Minibinder variants against a Bacillales immunity protein 30 domain-containing protein

Target sequence: MDFNEGISTLYKMRFLENEGDDIEVFESILNELANKGTNDIIPDLCIIFDDDIAEPSAGDYLIETIFYIAEHSGREEGLYKLAISIPKMLPHAEFWAERIHRTLLHSKGLVVSYMNVLENINNSTKQIIKGILLEIREDDPDLYLEKVNSILEKL

Starting binder sequence: MKEELYKGLLKLLIINTLEAIRKLIKEAKESENPKEIIEEIEKKFGEAKNLIKEIGEEDFKEKFPEEYELYLDTQKKFKELLELLS

Backbone model:
């Protein structure tokens, strides 16, 4: 598959509003991208997110594809590309930027790697991600207080 | 590869369901009519349980131990809610 064609197709069909749009096709393309893709496509995958995505499971599948690629193509490099792409998701994909971070916070290994990444990105991006983490902590401190604090301590 | 990605998706859906349950538990503690909220919590636990079965409970424990602990803690929180309201 041509990665650019696959990503363009995902982007055009993400709202499932056009004739021929199909959640199973969306998922099939993601499976192929996960199988063949490298960290280089992570920024392009991040562009697909939109808070108006019709099926929440499509957004979740996209998140899993990104983490799968990172894990198999180089975890810290992949998370770096994810981190620098977060600002480009705002404000139109704010829900998904937050949900990406909620997902990450449930994995100790991803958290350790992400802390290393955050030490090495520019301050503007770091402050944006810090803001997302603070929002998560405020919204659900029972679950995320300690996890978020451990990351913020290093920033 | 396809199976691994799918199990990751199911794990994500489980987490999302558990987070929704935890928010509903919080709402129920402050609600004048917690009965409807409790019914919704029970439905969502059923959904989470079905997703765990699809992964395989032993596979879920082994591959996603932190998420399994979240499931157990969420069950504990619901039990505590029911005791508080009894």
């Amino acid at each position: 598959m041509d990665f650019n064609e696959g990503i363009s197709t995902l982007y055009k069909m993400r709202f499932l509003e056009n004739e021929g749009d199909d959640i199973e096709v969306f998922e099939s393309i993601l499976n192929e991208l996960a199988n063949k893709g490298t960290n280089d496509i992570i920024p392009d995958l991040c562009i697909i997110f939109d808070d108006d995505i019709a099926e929440p499971s499509a957004g979740d599948y996209l998140i899993e594809t990104i983490f799968y690629i990172a894990e198999h193509s180089g975890r810290e490099e992949g998370l770096y590309k994810l981190a620098i792409s977060i600002p480009k998701m705002l404000p139109h994909a704010e829900f998904w930027a937050e949900r990406i971070h909620r997902t990450l916070l449930h994995s100790k290994g991803l958290v350790v790697s992400y802390m290393n990444v955050l030490e090495n990105i520019n301050n503007s991006t770091k402050q944006i991600i810090k803001g997302i983490l603070l929002e998560i902590r405020e919204d659900d401190p029972d679950l995320y207080l300690e996890k978020v604090n451990s990351i913020l301590e290093k920033l | 590869m396809k199976e691994e990605l799918y199990k990751g998706l199911l794990k994500l859906l489980i987490i999302n369901t558990l987070e929704a349950i935890r928010k509903l538990i919080k709402e129920a503690k402050e609600s004048e009519n917690p009965k409807e909220i409790i019914e919704e919590i029970e439905k969502k636990f059923g959904e989470a349980k079905n997703l765990i079965k699809e992964i395989g409970e032993e596979d879920f424990k082994e591959k996603f131990p932190e998420e399994y602990e979240l499931y157990l803690d969420t069950q504990k929180k619901f039990k505590e809610l029911l005791e508080l309201l009894s």

All structures and all effects of sequence changes described here are computed predictions, not measurements.

1. The first candidate makes the mutation L9K in the starting binder, which serves as the template until a variant outranks it. L9, on helix 1, rests against target D60 and Y61. If L9K is introduced, the predicted verdict for binding is a large improvement. K9 keeps the contact with Y61, reaches target S57 and forms a salt bridge with target E27. A polar side chain probably suits this acidic neighborhood better than leucine does. This candidate becomes the template.

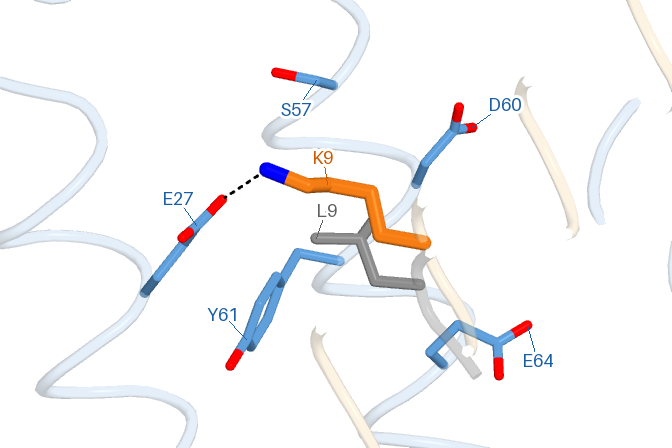
L9K, with the old side chain in gray, the new one in orange, and target E27, S57, D60, Y61 and E64 in blue. The close-ups each come from a single predicted structure, whose polar contacts are dashed; only those that persist from model to model count as bonds in the text.

2. L5E/L12R/N16W changes helix 1. In the template, L5 lies against target Y61, E64 and Y68, L12 sits among target D60, I63, E64 and T103, and N16 hydrogen-bonds to target R99. Predicted affinity for this candidate is severely compromised. The binder cannot be placed reliably on the target, so its new contacts are unknown. Charging both leucine sites while adding a bulky tryptophan may spoil the fit of the helix. The template stays.

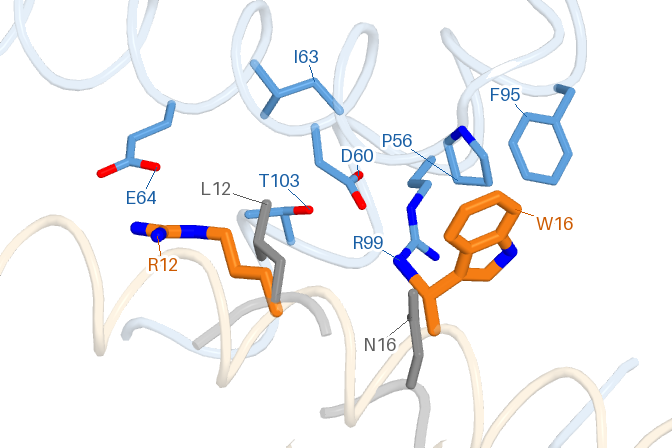
L12R and N16W, with target residues including D60, I63, E64, R99 and T103.

3. L5K/Y6K/K9P replaces the binder residues around target Y61. L5 contacts that ring along with target E64 and Y68, Y6 only grazes it, and K9 touches it while pairing with target E27. In this binder, the combination is predicted to reduce binding sharply. No dependable bound arrangement emerges. Proline lacks the backbone NH that a helix uses for hydrogen bonding, which makes K9P a suspect, although losing the leucine could matter as much. None of these mutations is kept.

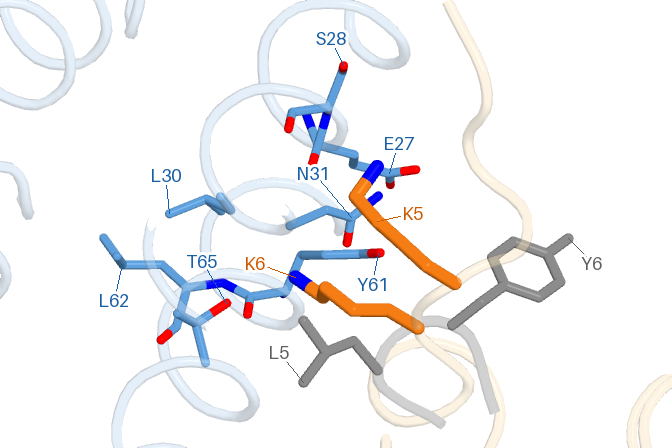
L5K and Y6K laid onto the template's pose, with target residues including E27, N31, Y61 and T65.

4. L5M/K9H/E19H again alters L5 and K9 beside target Y61. It also replaces binder E19, which forms a salt bridge with target R102, hydrogen-bonds to Y144 and touches L143, while lying near the like-charged D140. Should the binder carry these mutations, its affinity is expected to fall steeply. The modelled complex is too uncertain to read. Loss of the glutamate's polar bonds is one plausible cause, but the mutations cannot be separated. The template is unchanged.

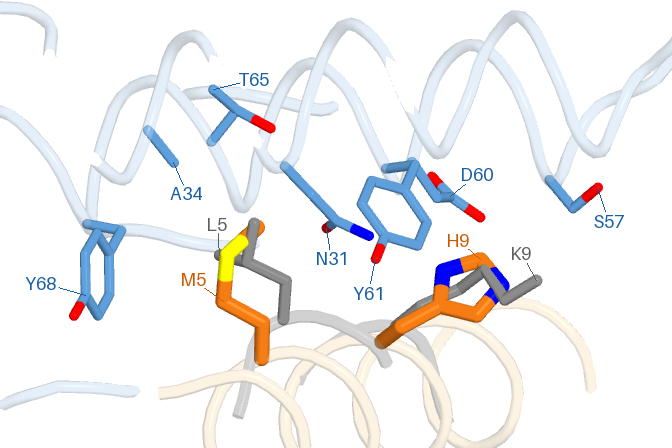
L5M and K9H, with target residues including N31, D60, Y61 and Y68.

5. L12D/E66K involves both helix 1 and helix 4. L12 nestles among target D60, I63, E64 and T103, and binder E66 leans on target K108. Following these mutations, predicted binding is reduced. The binder adopts a different pose, in which neither new residue holds a consistent contact with the target. Charge repulsion is a reasonable explanation, since the original pose would put an aspartate beside acids and a lysine beside a lysine. The candidate is set aside.

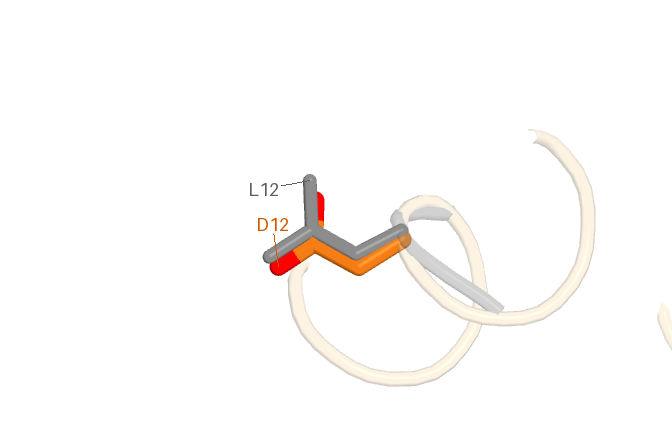
L12D, with the template binder laid onto the new pose and no target residue near enough to draw.

6. M1R/K11R/E67F starts at the binder's N-terminus, where M1 touches target N31, A34, N35 and Y68. K11 forms a salt bridge with target E64, and E67 on helix 4 skims target H106. If these mutations are introduced, the computed verdict for binding is impairment. R11 preserves the salt bridge and F67 settles against H106, but R1 retains only N35, and binder E66 loses target K108. Those losses may outweigh the added aromatic contact. The template stays.

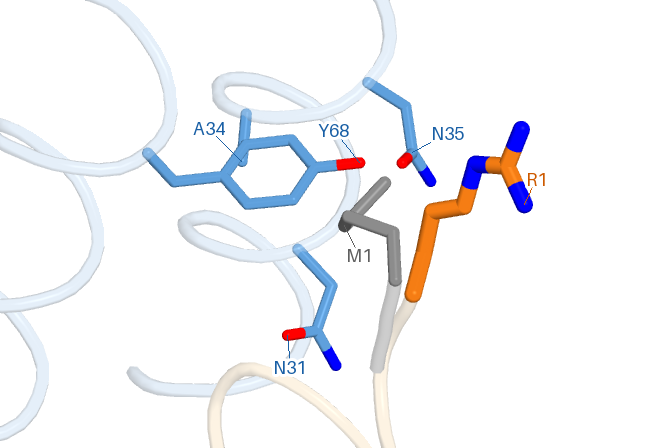
M1R, with target N31, A34, N35 and Y68.

7. R22H/E66D replaces R22 on helix 1, which pairs with target D142 and touches L143, and shortens binder E66, which rests on target K108. Predicted affinity for this pair is improved. H22 gives up the salt bridge but stays against L143. D66 contacts target S107 and K108 and hydrogen-bonds to the K108 backbone. Nearby, binder E69 gains a salt bridge with K108, and binder L70 meets target H106. The shorter acid may seat helix 4 more closely, though neither mutation is tested alone. Both enter the template.

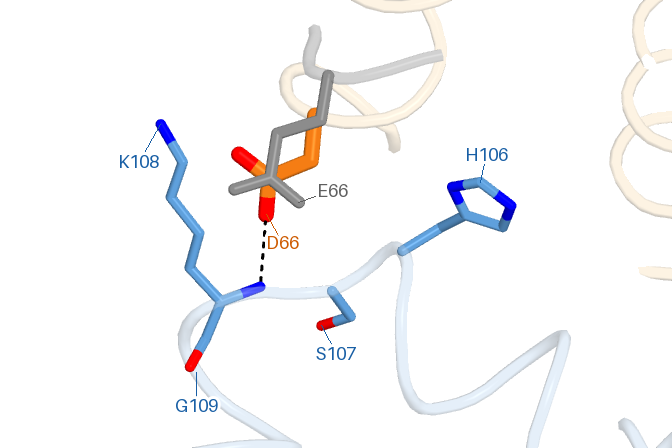
E66D, with target H106, S107, K108 and G109.

8. K9T exchanges the lysine that pairs with target E27 and lies along S57 and Y61. In this binder, K9T is predicted to boost binding. T9 sits against target D60 and Y61, as the starting leucine does, while binder K2 and L5 lose touch with target N31. The E27 salt bridge is evidently dispensable. Threonine may fit because it offers close contact from a small side chain that is still polar. K9T is carried forward.

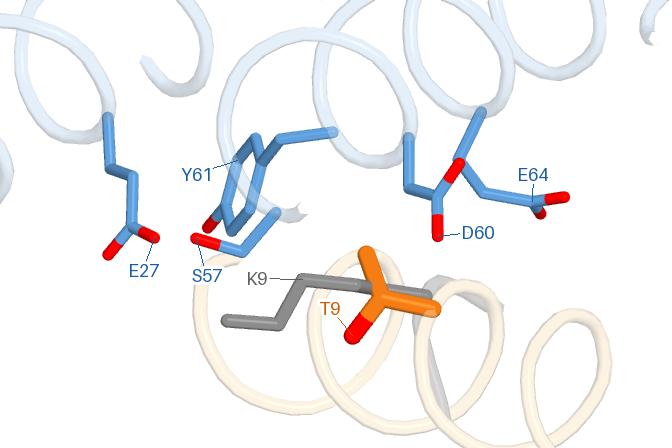
K9T, with target E27, S57, D60, Y61 and E64.

9. L12Q puts an amide where leucine contacts target D60, I63, E64 and T103. Should the binder carry L12Q, its affinity is expected to hold roughly steady. Q12 loses I63, still touches D60 and T103, and hydrogen-bonds to E64 and T103. Binder L70 also loses target H106. The new hydrogen bonds seem to compensate for the lost nonpolar contact, suggesting that this site tolerates a neutral polar residue. The template keeps L12.

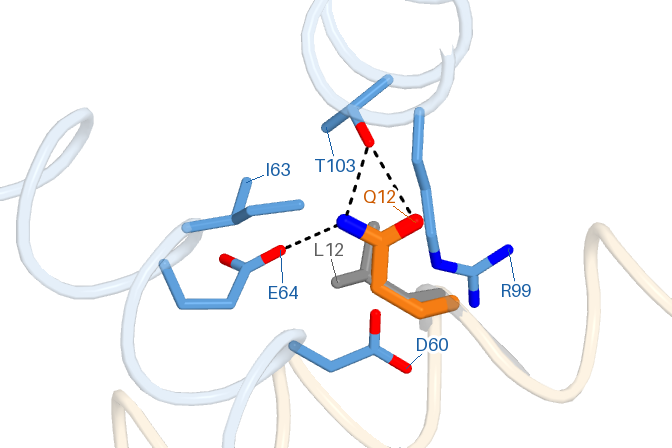
L12Q, with target D60, I63, E64, R99 and T103.

10. T9R places a long, positive side chain where threonine meets target D60 and Y61. Following T9R, modelled binding is reduced. R9 forms a salt bridge with target E27, hydrogen-bonds to N31 and lies against Y61 and E64. However, binder M1 loses target A34 and N35, and binder L5 loses target Y61. Accommodating arginine may shift the start of helix 1 at a cost that its own bonds do not repay. T9 remains in the template.

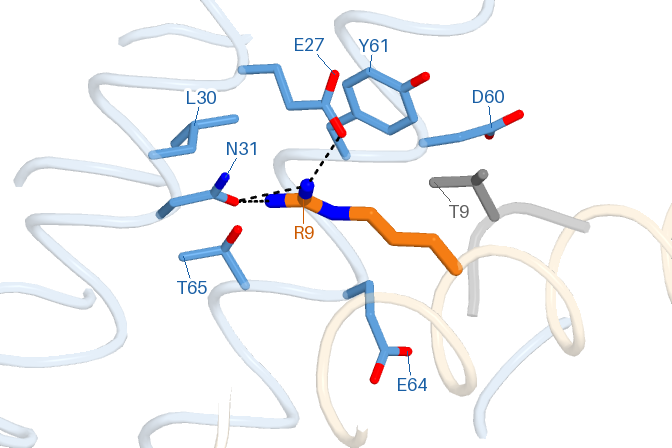
T9R, with target residues including E27, N31, Y61 and E64.

11. E19R/E67I/E69P replaces three binder glutamates. E19 bonds with target R102 and Y144 and touches L143, E67 brushes target H106 and S107, and E69 pairs with target K108. Predicted affinity for this set is heavily compromised. No trustworthy placement of the binder is found. Arginine at position 19 would probably be repelled by R102, and proline could distort helix 4 as well as remove a salt bridge. The template is unchanged.

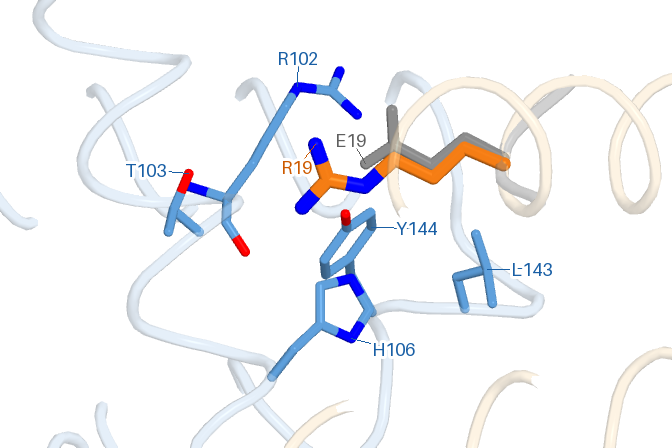
E19R laid onto the template's pose, with target R102, T103, H106, L143 and Y144.

12. M1S/L12I/L70F alters three nonpolar residues. M1 touches target N31, A34, N35 and Y68, L12 contacts target D60, I63, E64 and T103, and L70 rests on target H106. In this binder, the combination is predicted to strengthen binding. S1 hydrogen-bonds to Y68 through its backbone, I12 keeps the leucine's partners, and F70 spans target H106 and L143. Binder L5 gains target N31 and T65, and binder K2 regains N31. The wider reach of phenylalanine and a better-seated N-terminal end may both help, but their shares are unknown. All three mutations join the template.

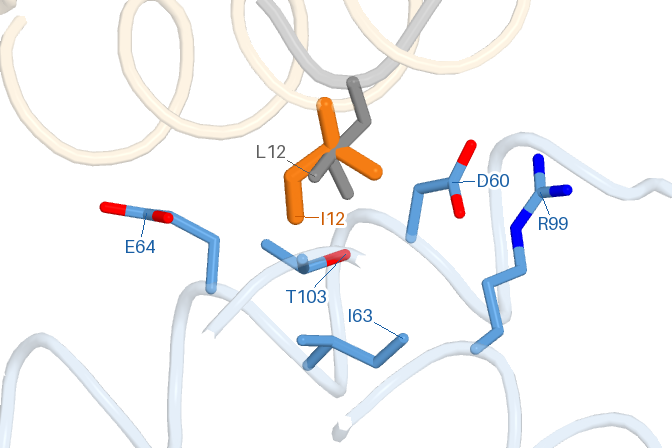
L12I, with target D60, I63, E64, R99 and T103.

13. I12R/I15N/K26A runs along helix 1. I12 sits among target D60, I63, E64 and T103, I15 covers target T103 and H106, and K26 only just reaches target D142. Should the binder carry these mutations, its predicted affinity drops sharply. R12 bonds with D60 and T103 but comes close to the positive target R99, while N15 keeps only a faint contact with H106. Repulsion and the loss of nonpolar surface at mid-helix probably outweigh the new bonds. The template stays.

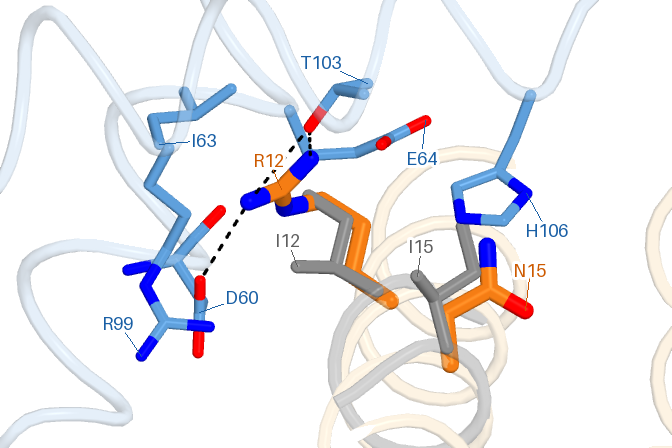
I12R and I15N, with target D60, I63, E64, R99, T103 and H106.

14. E4D/N16K/Q75L changes E4, which lies against target Y68, N16, which touches and hydrogen-bonds to target R99, and Q75, a helix 4 residue with no lasting target contact. Following these mutations, predicted binding is essentially unaltered. D4 hardly reaches Y68. K16 stays against R99 but trades the hydrogen bond for a salt bridge with target D60, and binder E19 gains one with R99. Gains and losses may simply cancel. The mutations are not carried forward.

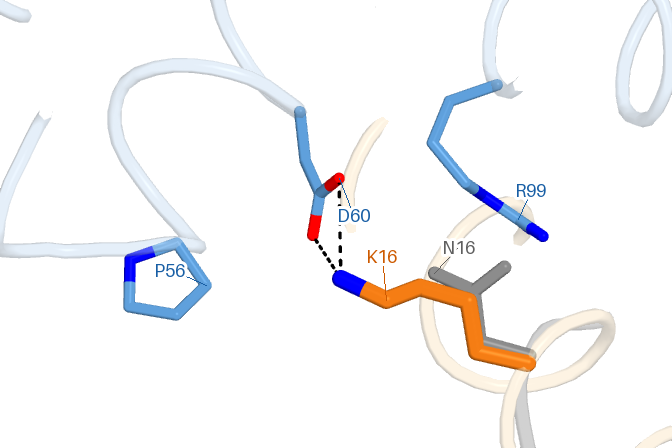
N16K, with target P56, D60 and R99.

15. T9P/K11R replaces T9, which contacts target D60 and Y61, and K11, the salt-bridge partner of target E64. If this pair is introduced, the predicted verdict for binding is severe impairment. P9 touches D60, Y61 and E64, and R11 maintains the salt bridge, but binder K2, E4 and L5 lose target N31, Y68 and T65, respectively. Proline plausibly distorts the first turns of helix 1. K11R also appears in candidate 6, so a cost from it cannot be excluded. The template is retained.

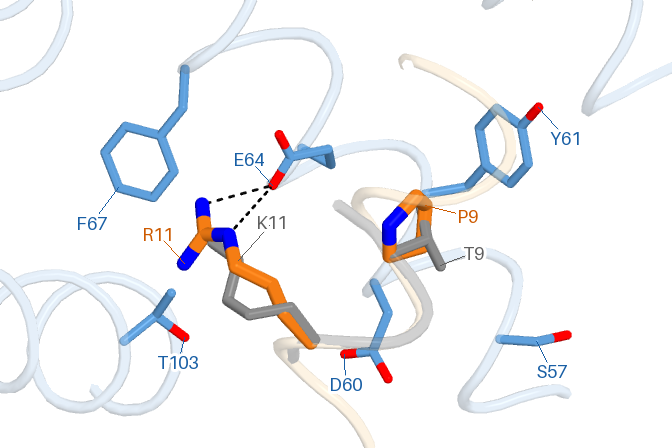
T9P and K11R, with target residues including D60, Y61 and E64.

16. S1E/L5F/D66Y affects both ends of the interface. The S1 backbone hydrogen-bonds to target Y68, and L5 contacts target N31, Y61, E64, T65 and Y68. D66 lies against target S107 and K108, bonding to the latter's backbone. Computed affinity for this candidate is greatly compromised. E1 makes only glancing contacts, and Y66 loses the backbone hydrogen bond. F5 adds target L30 and A34, yet binder T9 and I15 lose target D60 and T103, respectively. The larger ring may displace helix 1 while helix 4 loses an anchor. The template stays.

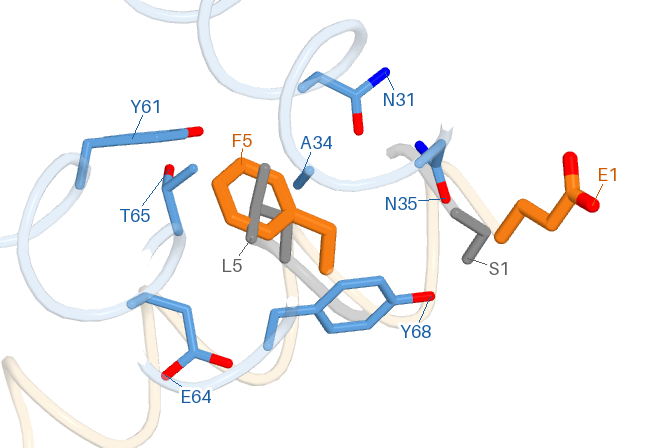
L5F and S1E, with target residues including N31, A34, Y61 and Y68.

17. K2R/K26Q/D66L replaces K2, which touches target N31, K26, which grazes target D142, and D66, which contacts target S107 and hydrogen-bonds to the K108 backbone. In this binder, these mutations are predicted to reduce binding greatly. R2 keeps N31 and Q26 hydrogen-bonds to D142, but L66 scarcely reaches target H106 and K108, and binder E69 loses its salt bridge with K108. Removal of the aspartate is the likeliest cause, consistent with candidate 16, though it is not isolated. The candidate is set aside.

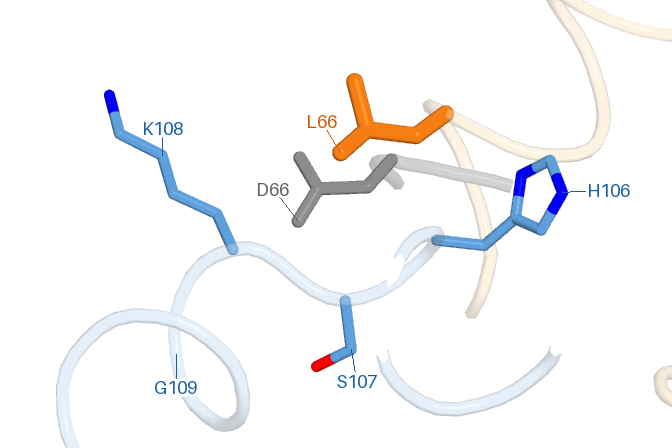
D66L, with target H106, S107, K108 and G109.

The best design overall is candidate 12, which carries M1S/L9T/L12I/R22H/E66D/L70F relative to the start. Its interface is modelled with confidence, and its predicted binding is far better than that of the starting binder.

Final sequence: SKEELYKGTLKILIINTLEAIHKLIKEAKESENPKEIIEEIEKKFGEAKNLIKEIGEEDFKEKFPDEYEFYLDTQKKFKELLELLS

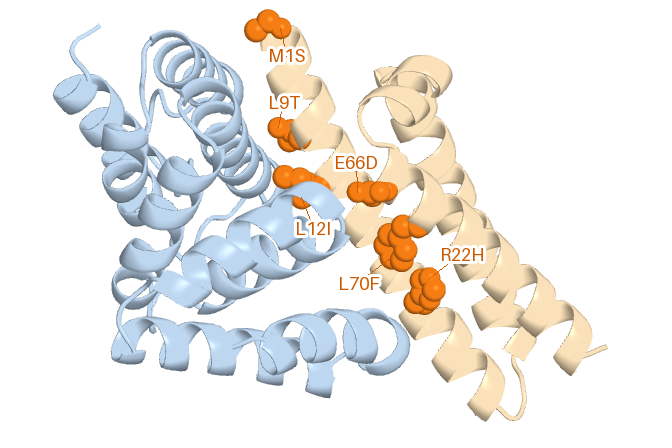
The final complex, with the target in pale blue, the binder in pale orange and side chains that differ from the start as orange spheres.

The predictions favor a binder whose helix 1 presents medium-sized aliphatic side chains: L5 against target Y61, T65 and Y68, I12 against target I63 and T103, and I15 against target T103 and H106. Position 12 also accepts leucine or neutral glutamine. At position 9, beside target D60 and Y61, single mutations favor small, polar threonine over lysine, arginine and leucine. Polar bonds flank these contacts, linking binder K11 to target E64, binder N16 to target R99, and binder E19 to target R102 and Y144.

On helix 4, the predictions favor a short acid at position 66 for the target K108 backbone, a glutamate at 69 for that lysine's charge, and a large nonpolar residue such as phenylalanine at 70 across target H106 and L143.

They disfavor proline within either helix, charged residues at 5 or 12, loss of the acid at 19, and bulky or positive residues at 66. These cautions and the helix 4 preferences come from combined mutations, so they are less certain than the results for position 9. An added salt bridge does not reliably improve predicted binding, especially when neighboring residues lose their contacts.